The target was the UPF0102 protein SAMN03080614_10395 from Proteinivoraceae.

Target sequence: MNKQQLAKNGEDIAAQYLQSQGLILIRKNFRCKLGEIDLILQDKETIVFCEVKTRTNLKFGDPLEAIDKKKLNKLVKLAQYYLITEKNNNPFRIDCVGIYIQGEDYFINWIKNCTL

Starting nanobody, numbered sequentially rather than by an antibody scheme: QVQLVESGGGLVQPGGSLRLSCAASGSTSGKYSTGWYRQAPGKQRELVAHITGYGTRSYADSVKGRFTISRDNAKNTVYLQMNSLKPEDTAVYYCNELRVRPSYLDDGEGKVRLSWGQGTQVTVSS

Backbone model:
Amino acid sequence: MNKQQLAKNGEDIAAQYLQSQGLILIRKNFRCKLGEIDLILQDKETIVFCEVKTRTNLKFGDPLEAIDKKKLNKLVKLAQYYLITEKNNNPFRIDCVGIYIQGEDYFINWIKNCTL
Amino acid sequence: QVQLVESGGGLVQPGGSLRLSCAASGSTSGKYSTGWYRQAPGKQRELVAHITGYGTRSYADSVKGRFTISRDNAKNTVYLQMNSLKPEDTAVYYCNELRVRPSYLDDGEGKVRLSWGQGTQVTVSS
Repeated sequence: MNKQQLAKNGEDIAAQYLQSQGLILIRKNFRCKLGEIDLILQDKETIVFCEVKTRTNLKFGDPLEAIDKKKLNKLVKLAQYYLITEKNNNPFRIDCVGIYIQGEDYFINWIKNCTL
Repeated sequence: QVQLVESGGGLVQPGGSLRLSCAASGSTSGKYSTGWYRQAPGKQRELVAHITGYGTRSYADSVKGRFTISRDNAKNTVYLQMNSLKPEDTAVYYCNELRVRPSYLDDGEGKVRLSWGQGTQVTVSS
């Protein structure tokens, strides 16, 4: 087992996890002039735009996601831009995935609709 | 703790084929997903193919139609069949297993147990 590899590629770990939960991966690392979206997936008819955060410290709850409201608002704008550009009329939501690495253990906290 | 051993890497000419194996050992049960990742020199590791515990398969666009992931539950082994190999497929290939701990554990959140193999080199060169 390569331990430094466990600390990398948190976005791909999140993608693997979300797909194991039934979501379909559409795209990774979408970029445009307005910014960047980590993951774009589909949950039935809903298009899911997911922000991924990887941390190496223990995390109790997700206070940083409440503090990151500016980033979530930017992600809503990016999501709307993506959907318009792709001519996609499906409903969408914003999800957050926290990945917390403690030694060799991974803790995944998936928060659906984290803009509400 | 689950241990993963990749095998089947090597040197192959463009257009050739290789089959990678990811053999799992250890005391675990339940449904799990297996991912194949690759890392080329100077690049970040990327997910190439994925098979869920229920057998759903997915692939990166760059390998669709050329790579096939499959699982042999009796041998606890996941395979990546790589056909029509190109020089840009040259990389170290890693497998992992992602298992979700049951939610009845008292940590209050699902806990993912992730195991990685050591990697196997695939080189596509004339």

All structures and effects on binding described here were predicted by computation, and none was measured in a laboratory.

The first variant, L98Y in CDR3, scored below the starting design, which remained the parent. Neither molecule could be placed reliably on the target, so there were no trustworthy contacts to explain why the larger, aromatic side chain fared worse.

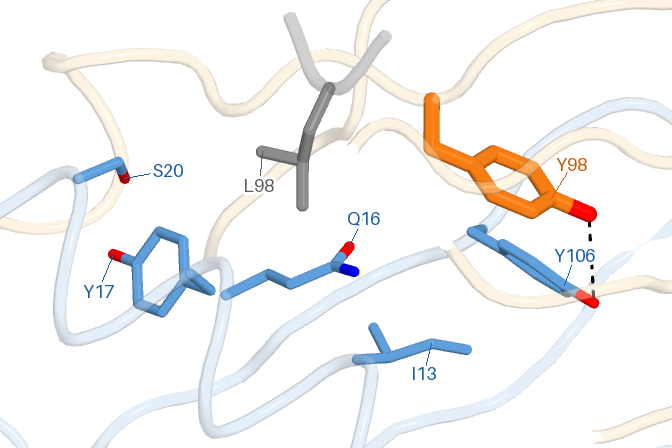
L98Y is shown with target I13, Q16, Y17, S20 and Y106, with the old side chain gray, the new one orange and the target's residues blue. Only one of the repeated predictions is pictured each time, with dashes for its possible hydrogen bonds; the discussion ignores those that don't recur across predictions.

G35Q, in CDR1, also gave a poorer predicted binder. It put a long polar side chain where there had been none, but the binding mode stayed uncertain and the mutation was dropped.

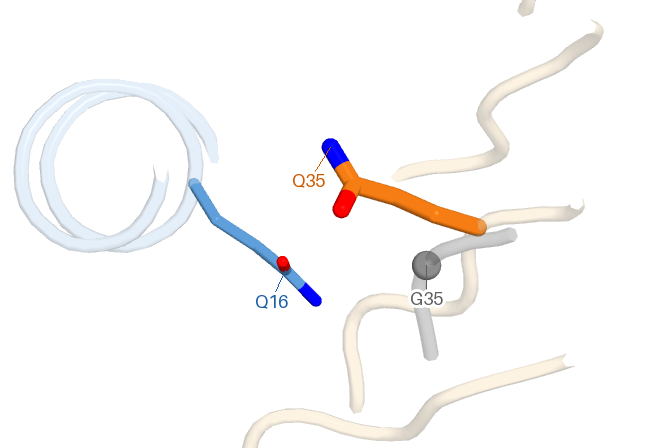
G35Q is shown with target Q16.

The triple variant S33T+N96T+L98R scored below the parent. It introduced a threonine in CDR1 and another threonine and a positive charge in CDR3. With three changes and no dependable model of the complex, the loss could not be traced to any one of them.

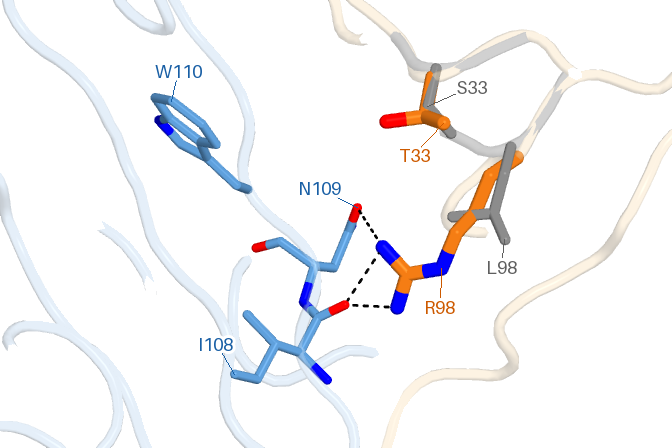
L98R and S33T are shown with target I108, N109 and W110, with the old binder laid onto the new pose.

With K111V in CDR3, the modelled interaction got weaker. Trading a flexible, charged side chain for a short, branched hydrophobic one left the nanobody's placement unresolved, and the starting design was again retained.

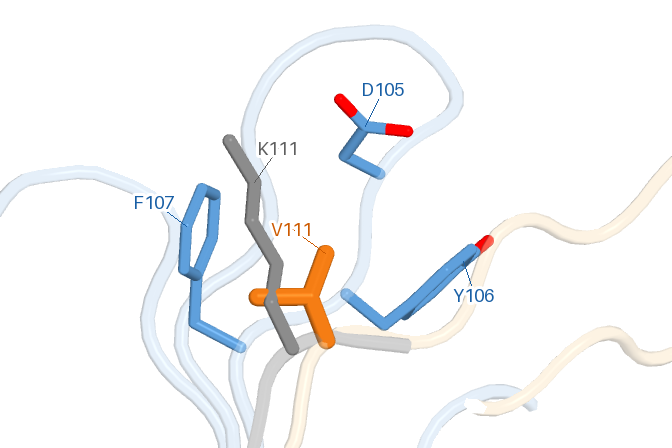
K111V is shown with target D105, Y106 and F107.

L114V, further along CDR3, was predicted to bind more tightly and became the parent. Where the leucine design had no settled position, V114 lay against target Y106 and formed a main-chain hydrogen bond with the backbone of target E104. Valine branches at its beta carbon and favors an extended backbone, so it may have helped CDR3 pair with the target strand that begins at D105.

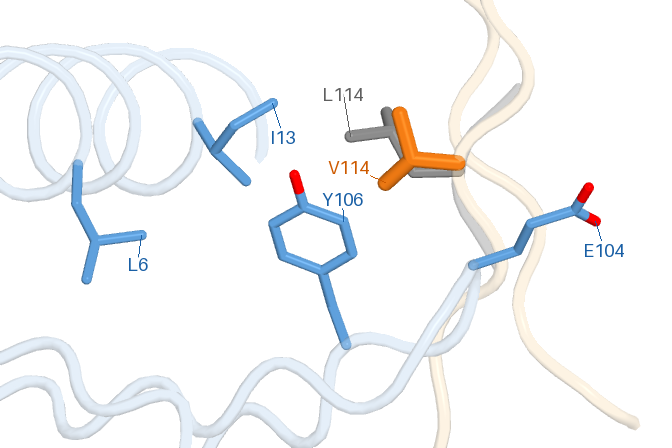
L114V is shown with target L6, I13, E104 and Y106.

K111I scored above this new parent and was kept. The lysine had rested against target D105 and F107 and formed a salt bridge with D105. Isoleucine gave up the salt bridge but kept both neighbours, while binder L47 gained a contact with Q16 on a target helix. A branched hydrophobic side chain plausibly suited both the extended backbone and the ring of target F107.

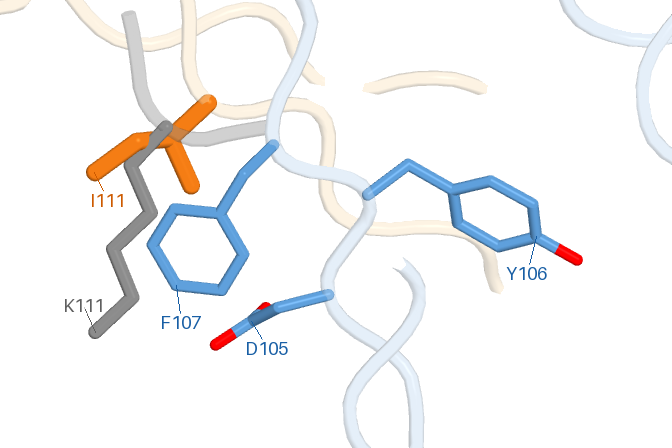
K111I is shown with target D105, Y106 and F107.

At the same position, I111Y was a far poorer predicted binder and was discarded. Tyrosine still touched target D105 and F107 and even added a hydrogen bond to D105, but binder L47 lost its contact with target Q16. The bulky ring may have shifted how the nanobody sat, although the local contacts did not explain so large a loss.

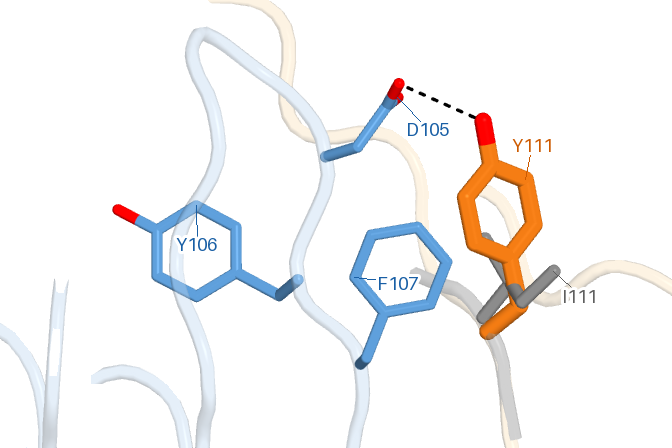
I111Y is shown with target D105, Y106 and F107.

S33D, in CDR1, strengthened the modelled interaction and was carried forward. Serine had only grazed S20 on the target helix, whereas aspartate settled against it. Binder L47 also gained a backbone hydrogen bond to target K28. The slightly longer polar side chain may have closed a small gap beside a polar part of the helix.

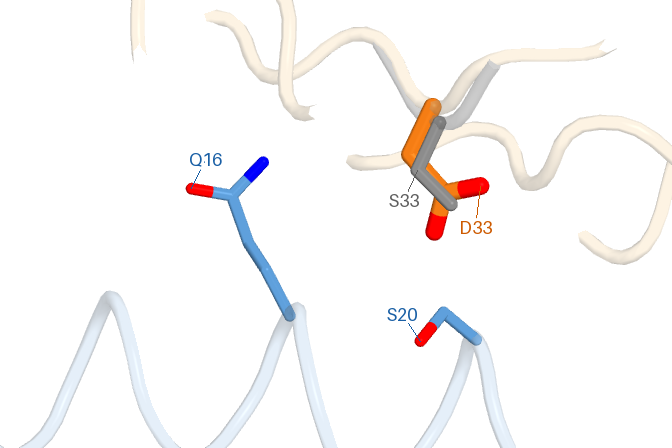
S33D is shown with target Q16 and S20.

D33S+N96Y+E109W scored far below the parent and was not kept. In the parent, binder D33 had contacted target S20, binder N96 had hydrogen-bonded to target Q16, and binder E109 had brushed target I108 and N109. The variant no longer had a reliable binding mode. Because it reversed a gain and added two large aromatic residues at once, it could not show which change did the harm.

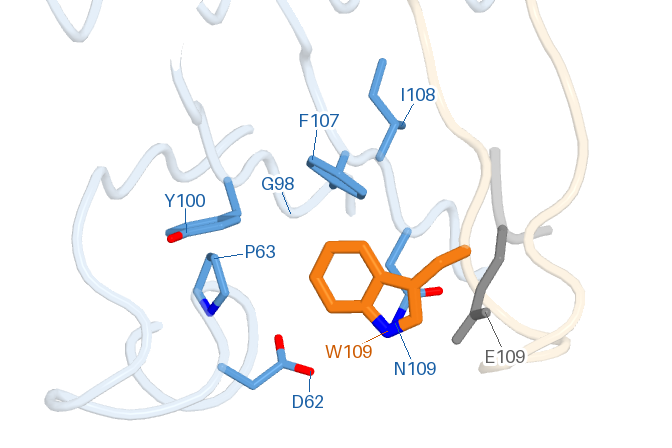
E109W is shown with target residues including Y100, F107, I108 and N109.

N96Y alone was also predicted to bind far more weakly, so asparagine stayed. Replacing the small amide that had hydrogen-bonded to target Q16 was enough to leave the complex ill-defined, perhaps because tyrosine did not fit beside the helix. This mutation could therefore have accounted for the preceding loss, while the effect of E109W remained unknown.

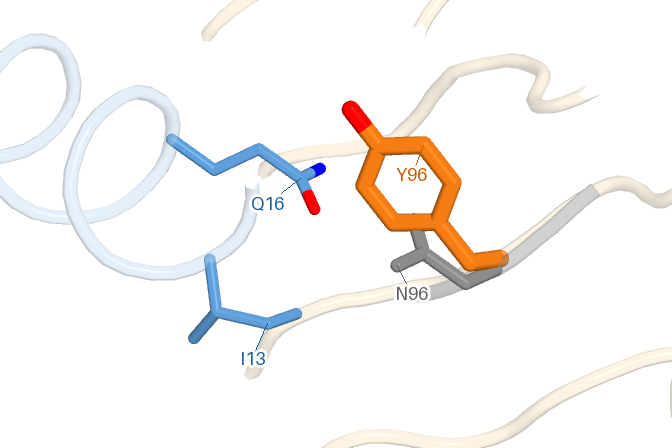
N96Y is shown with target I13 and Q16, with the variant laid onto the earlier design's pose.

V112F, in CDR3, made the modelled interaction much weaker and was rejected. Valine had done two jobs: its side chain nestled against target Y17 and I108, bridging helix and strand, and its backbone paired with that of target Y106. With phenylalanine, the nanobody could not be placed with confidence. The likely reason was that the space between helix and strand was too tight for a ring.

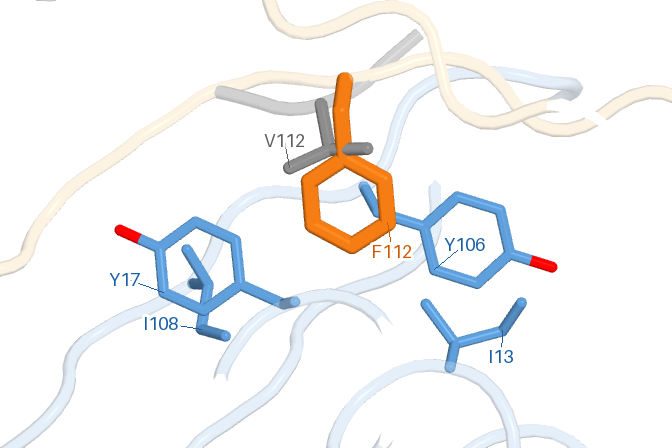
V112F is shown with target I13, Y17, Y106 and I108.

Y54S+T56R+G110T was a better predicted binder and became the parent. In CDR2, position 54 made no consistent target contact before or after, while R56 reached target I24, which threonine had not. In CDR3, T110 kept the glycine's backbone pairing with target I108 and added both packing and a hydrogen bond with target Y17. Nearby, binder G108 lost its main-chain hydrogen bond with target W110. The new contacts made R56 and T110 plausible contributors, but no variant separated the three mutations.

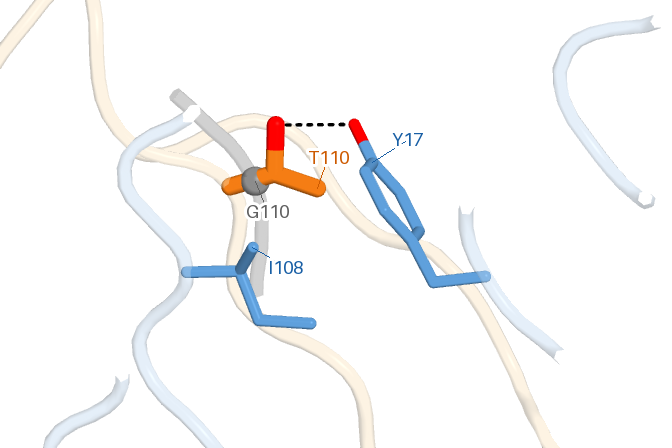
G110T is shown with target Y17 and I108.

V114W scored below the parent, and valine was retained. V114 had touched target I13 and Y106 and paired with the backbone of target E104. Tryptophan kept the packing, extended it to target N9 and D12, and hydrogen-bonded to target Q16, but lost the backbone bond. Binder R45, L98 and V112 also gained contacts with target N9, Y17 and I13, respectively. The broader contact with the helix apparently did not make up for the disturbed strand pairing.

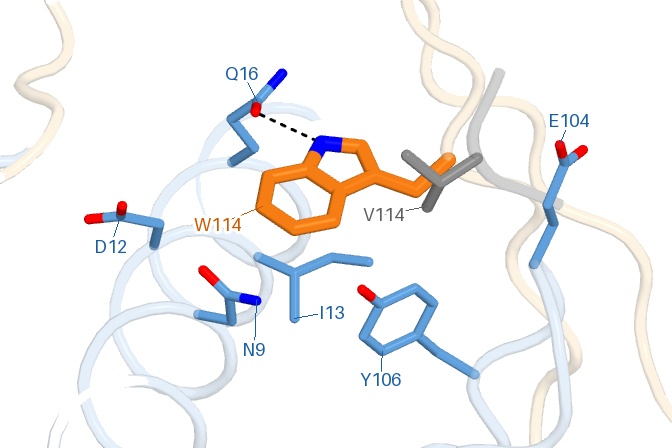
V114W is shown with target N9, D12, I13, Q16, E104 and Y106.

G35Y was predicted to bind much more weakly and was dropped. Glycine had scarcely reached target Q16, whereas tyrosine pressed against it and hydrogen-bonded to its backbone. In exchange, binder Y37 lost its packing with target D12 and Q16, and binder H50 lost its packing with Q16. The ring seemed to wedge its neighbours away from the helix. A need for open space here would also fit the earlier result with G35Q.

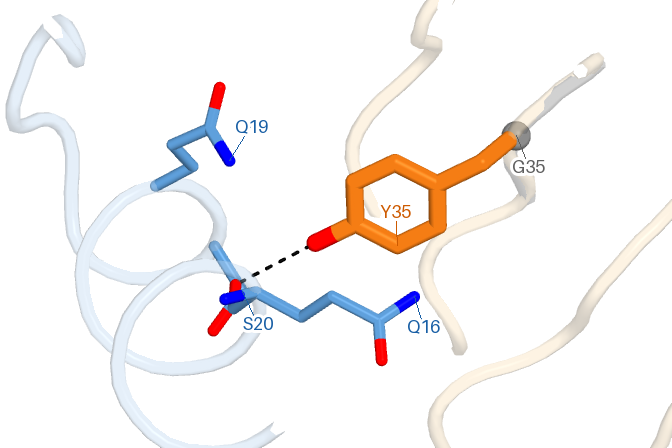
G35Y is shown with target Q16, Q19 and S20, with the old binder laid onto the new pose.

The reversion I111K scored about level with the parent, which kept its isoleucine. Lysine restored the salt bridge with target D105 and preserved the packing against target D105 and F107. Isoleucine's earlier advantage thus seemed to depend on the rest of the sequence, and the contacts did not reveal why it had faded.

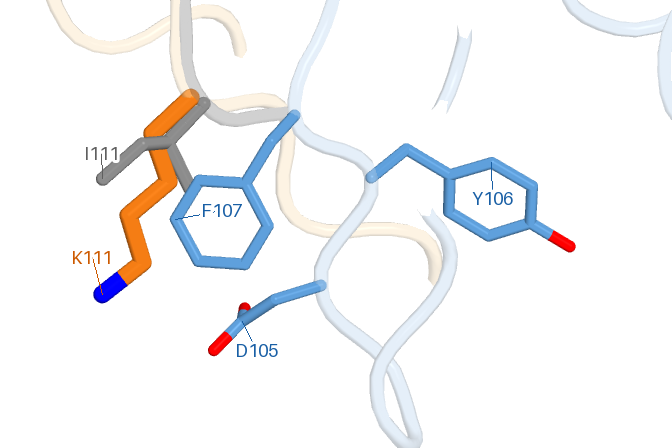
I111K is shown with target D105, Y106 and F107.

D33I gave a far poorer predicted binder and was set aside. Isoleucine kept the contact with target S20 and added one with target Q16, and binder R45 gained a hydrogen bond to target N9. These gains did not explain the outcome. One possibility was that a bulky hydrophobic group was ill suited to these polar helix residues.

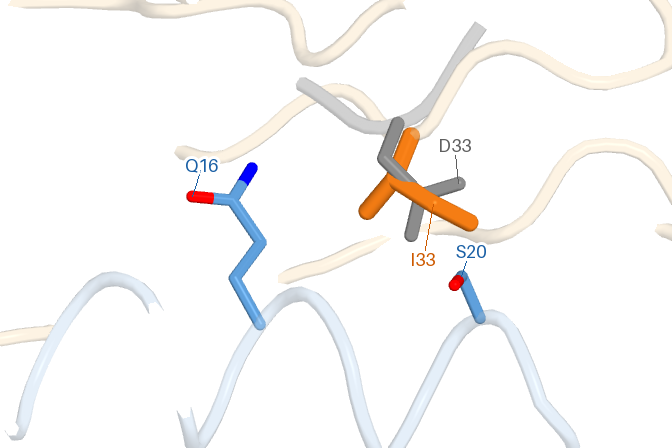
D33I is shown with target Q16 and S20.

G108L, in CDR3, left the modelled interaction essentially unchanged and was not adopted. Like glycine, leucine made only glancing contact with target I108, N109 and W110, so the added hydrophobic surface appeared to find little to bury itself against.

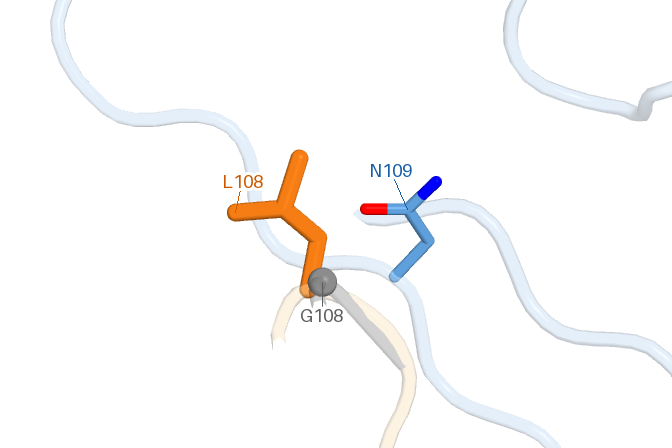
G108L is shown with target N109.

Next to it in CDR3, D107P scored above the parent and was kept. Neither aspartate nor proline made lasting contact with the target, but binder E109 now lay against target N109. The benefit was probably indirect: proline restricts the backbone and may have steadied the loop leading into the paired strand, though removing the negative charge could also have mattered.

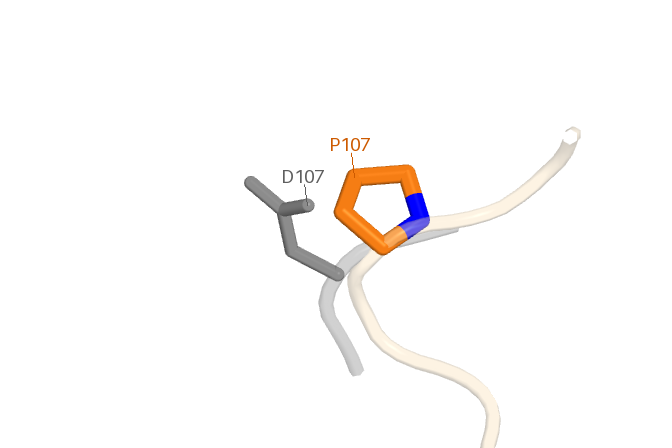
D107P is shown with no target residue close enough to be drawn.

That variant was the best design overall. It carried S33D+Y54S+T56R+D107P+G110T+K111I+L114V, scored far above the starting nanobody and had a confidently predicted interface.

Final sequence: QVQLVESGGGLVQPGGSLRLSCAASGSTSGKYDTGWYRQAPGKQRELVAHITGSGRRSYADSVKGRFTISRDNAKNTVYLQMNSLKPEDTAVYYCNELRVRPSYLDPGETIVRVSWGQGTQVTVSS

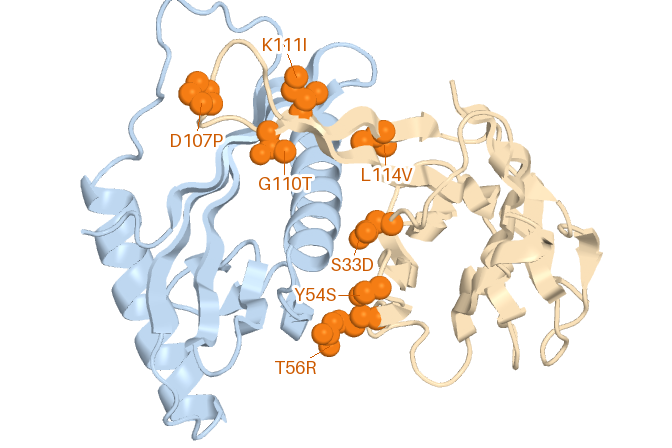
The whole final complex is shown with the target pale blue, the binder pale orange and the side chains that differ from the start as orange spheres.

Taken together, the predictions favored a binder that held both a strand and the neighbouring helix of this target. Along the strand, binder T110, V112 and V114 paired their backbones with target I108, Y106 and E104. Compact, beta-branched side chains suited these positions, with T110 and V112 reaching target Y17 and V114 reaching target I13. Binder position 111 accepted isoleucine or lysine against target D105 and F107, and binder R101 and R113 supplied positive charges for salt bridges with target D105. Proline was favored at binder position 107, just outside the interface.

Along the helix, target Q16 was the hub, hydrogen-bonded by binder Y37 and N96 and flanked by binder L47, H50 and L98. Binder Y37 and L47 also covered target D12, binder H50, T52 and S58 engaged target Q19, and binder Q44 and R56 extended the interface at either end. On this face the predictions favored a short polar aspartate at binder position 33, glycine at 35 and asparagine at 96.

They disfavored isoleucine at binder position 33 and large aromatic residues at 35, 96, 98, 111, 112 and 114. Several of those rings made new contacts of their own, yet the designs scored better with smaller side chains that left the backbone pairing and the packing around target Q16 intact.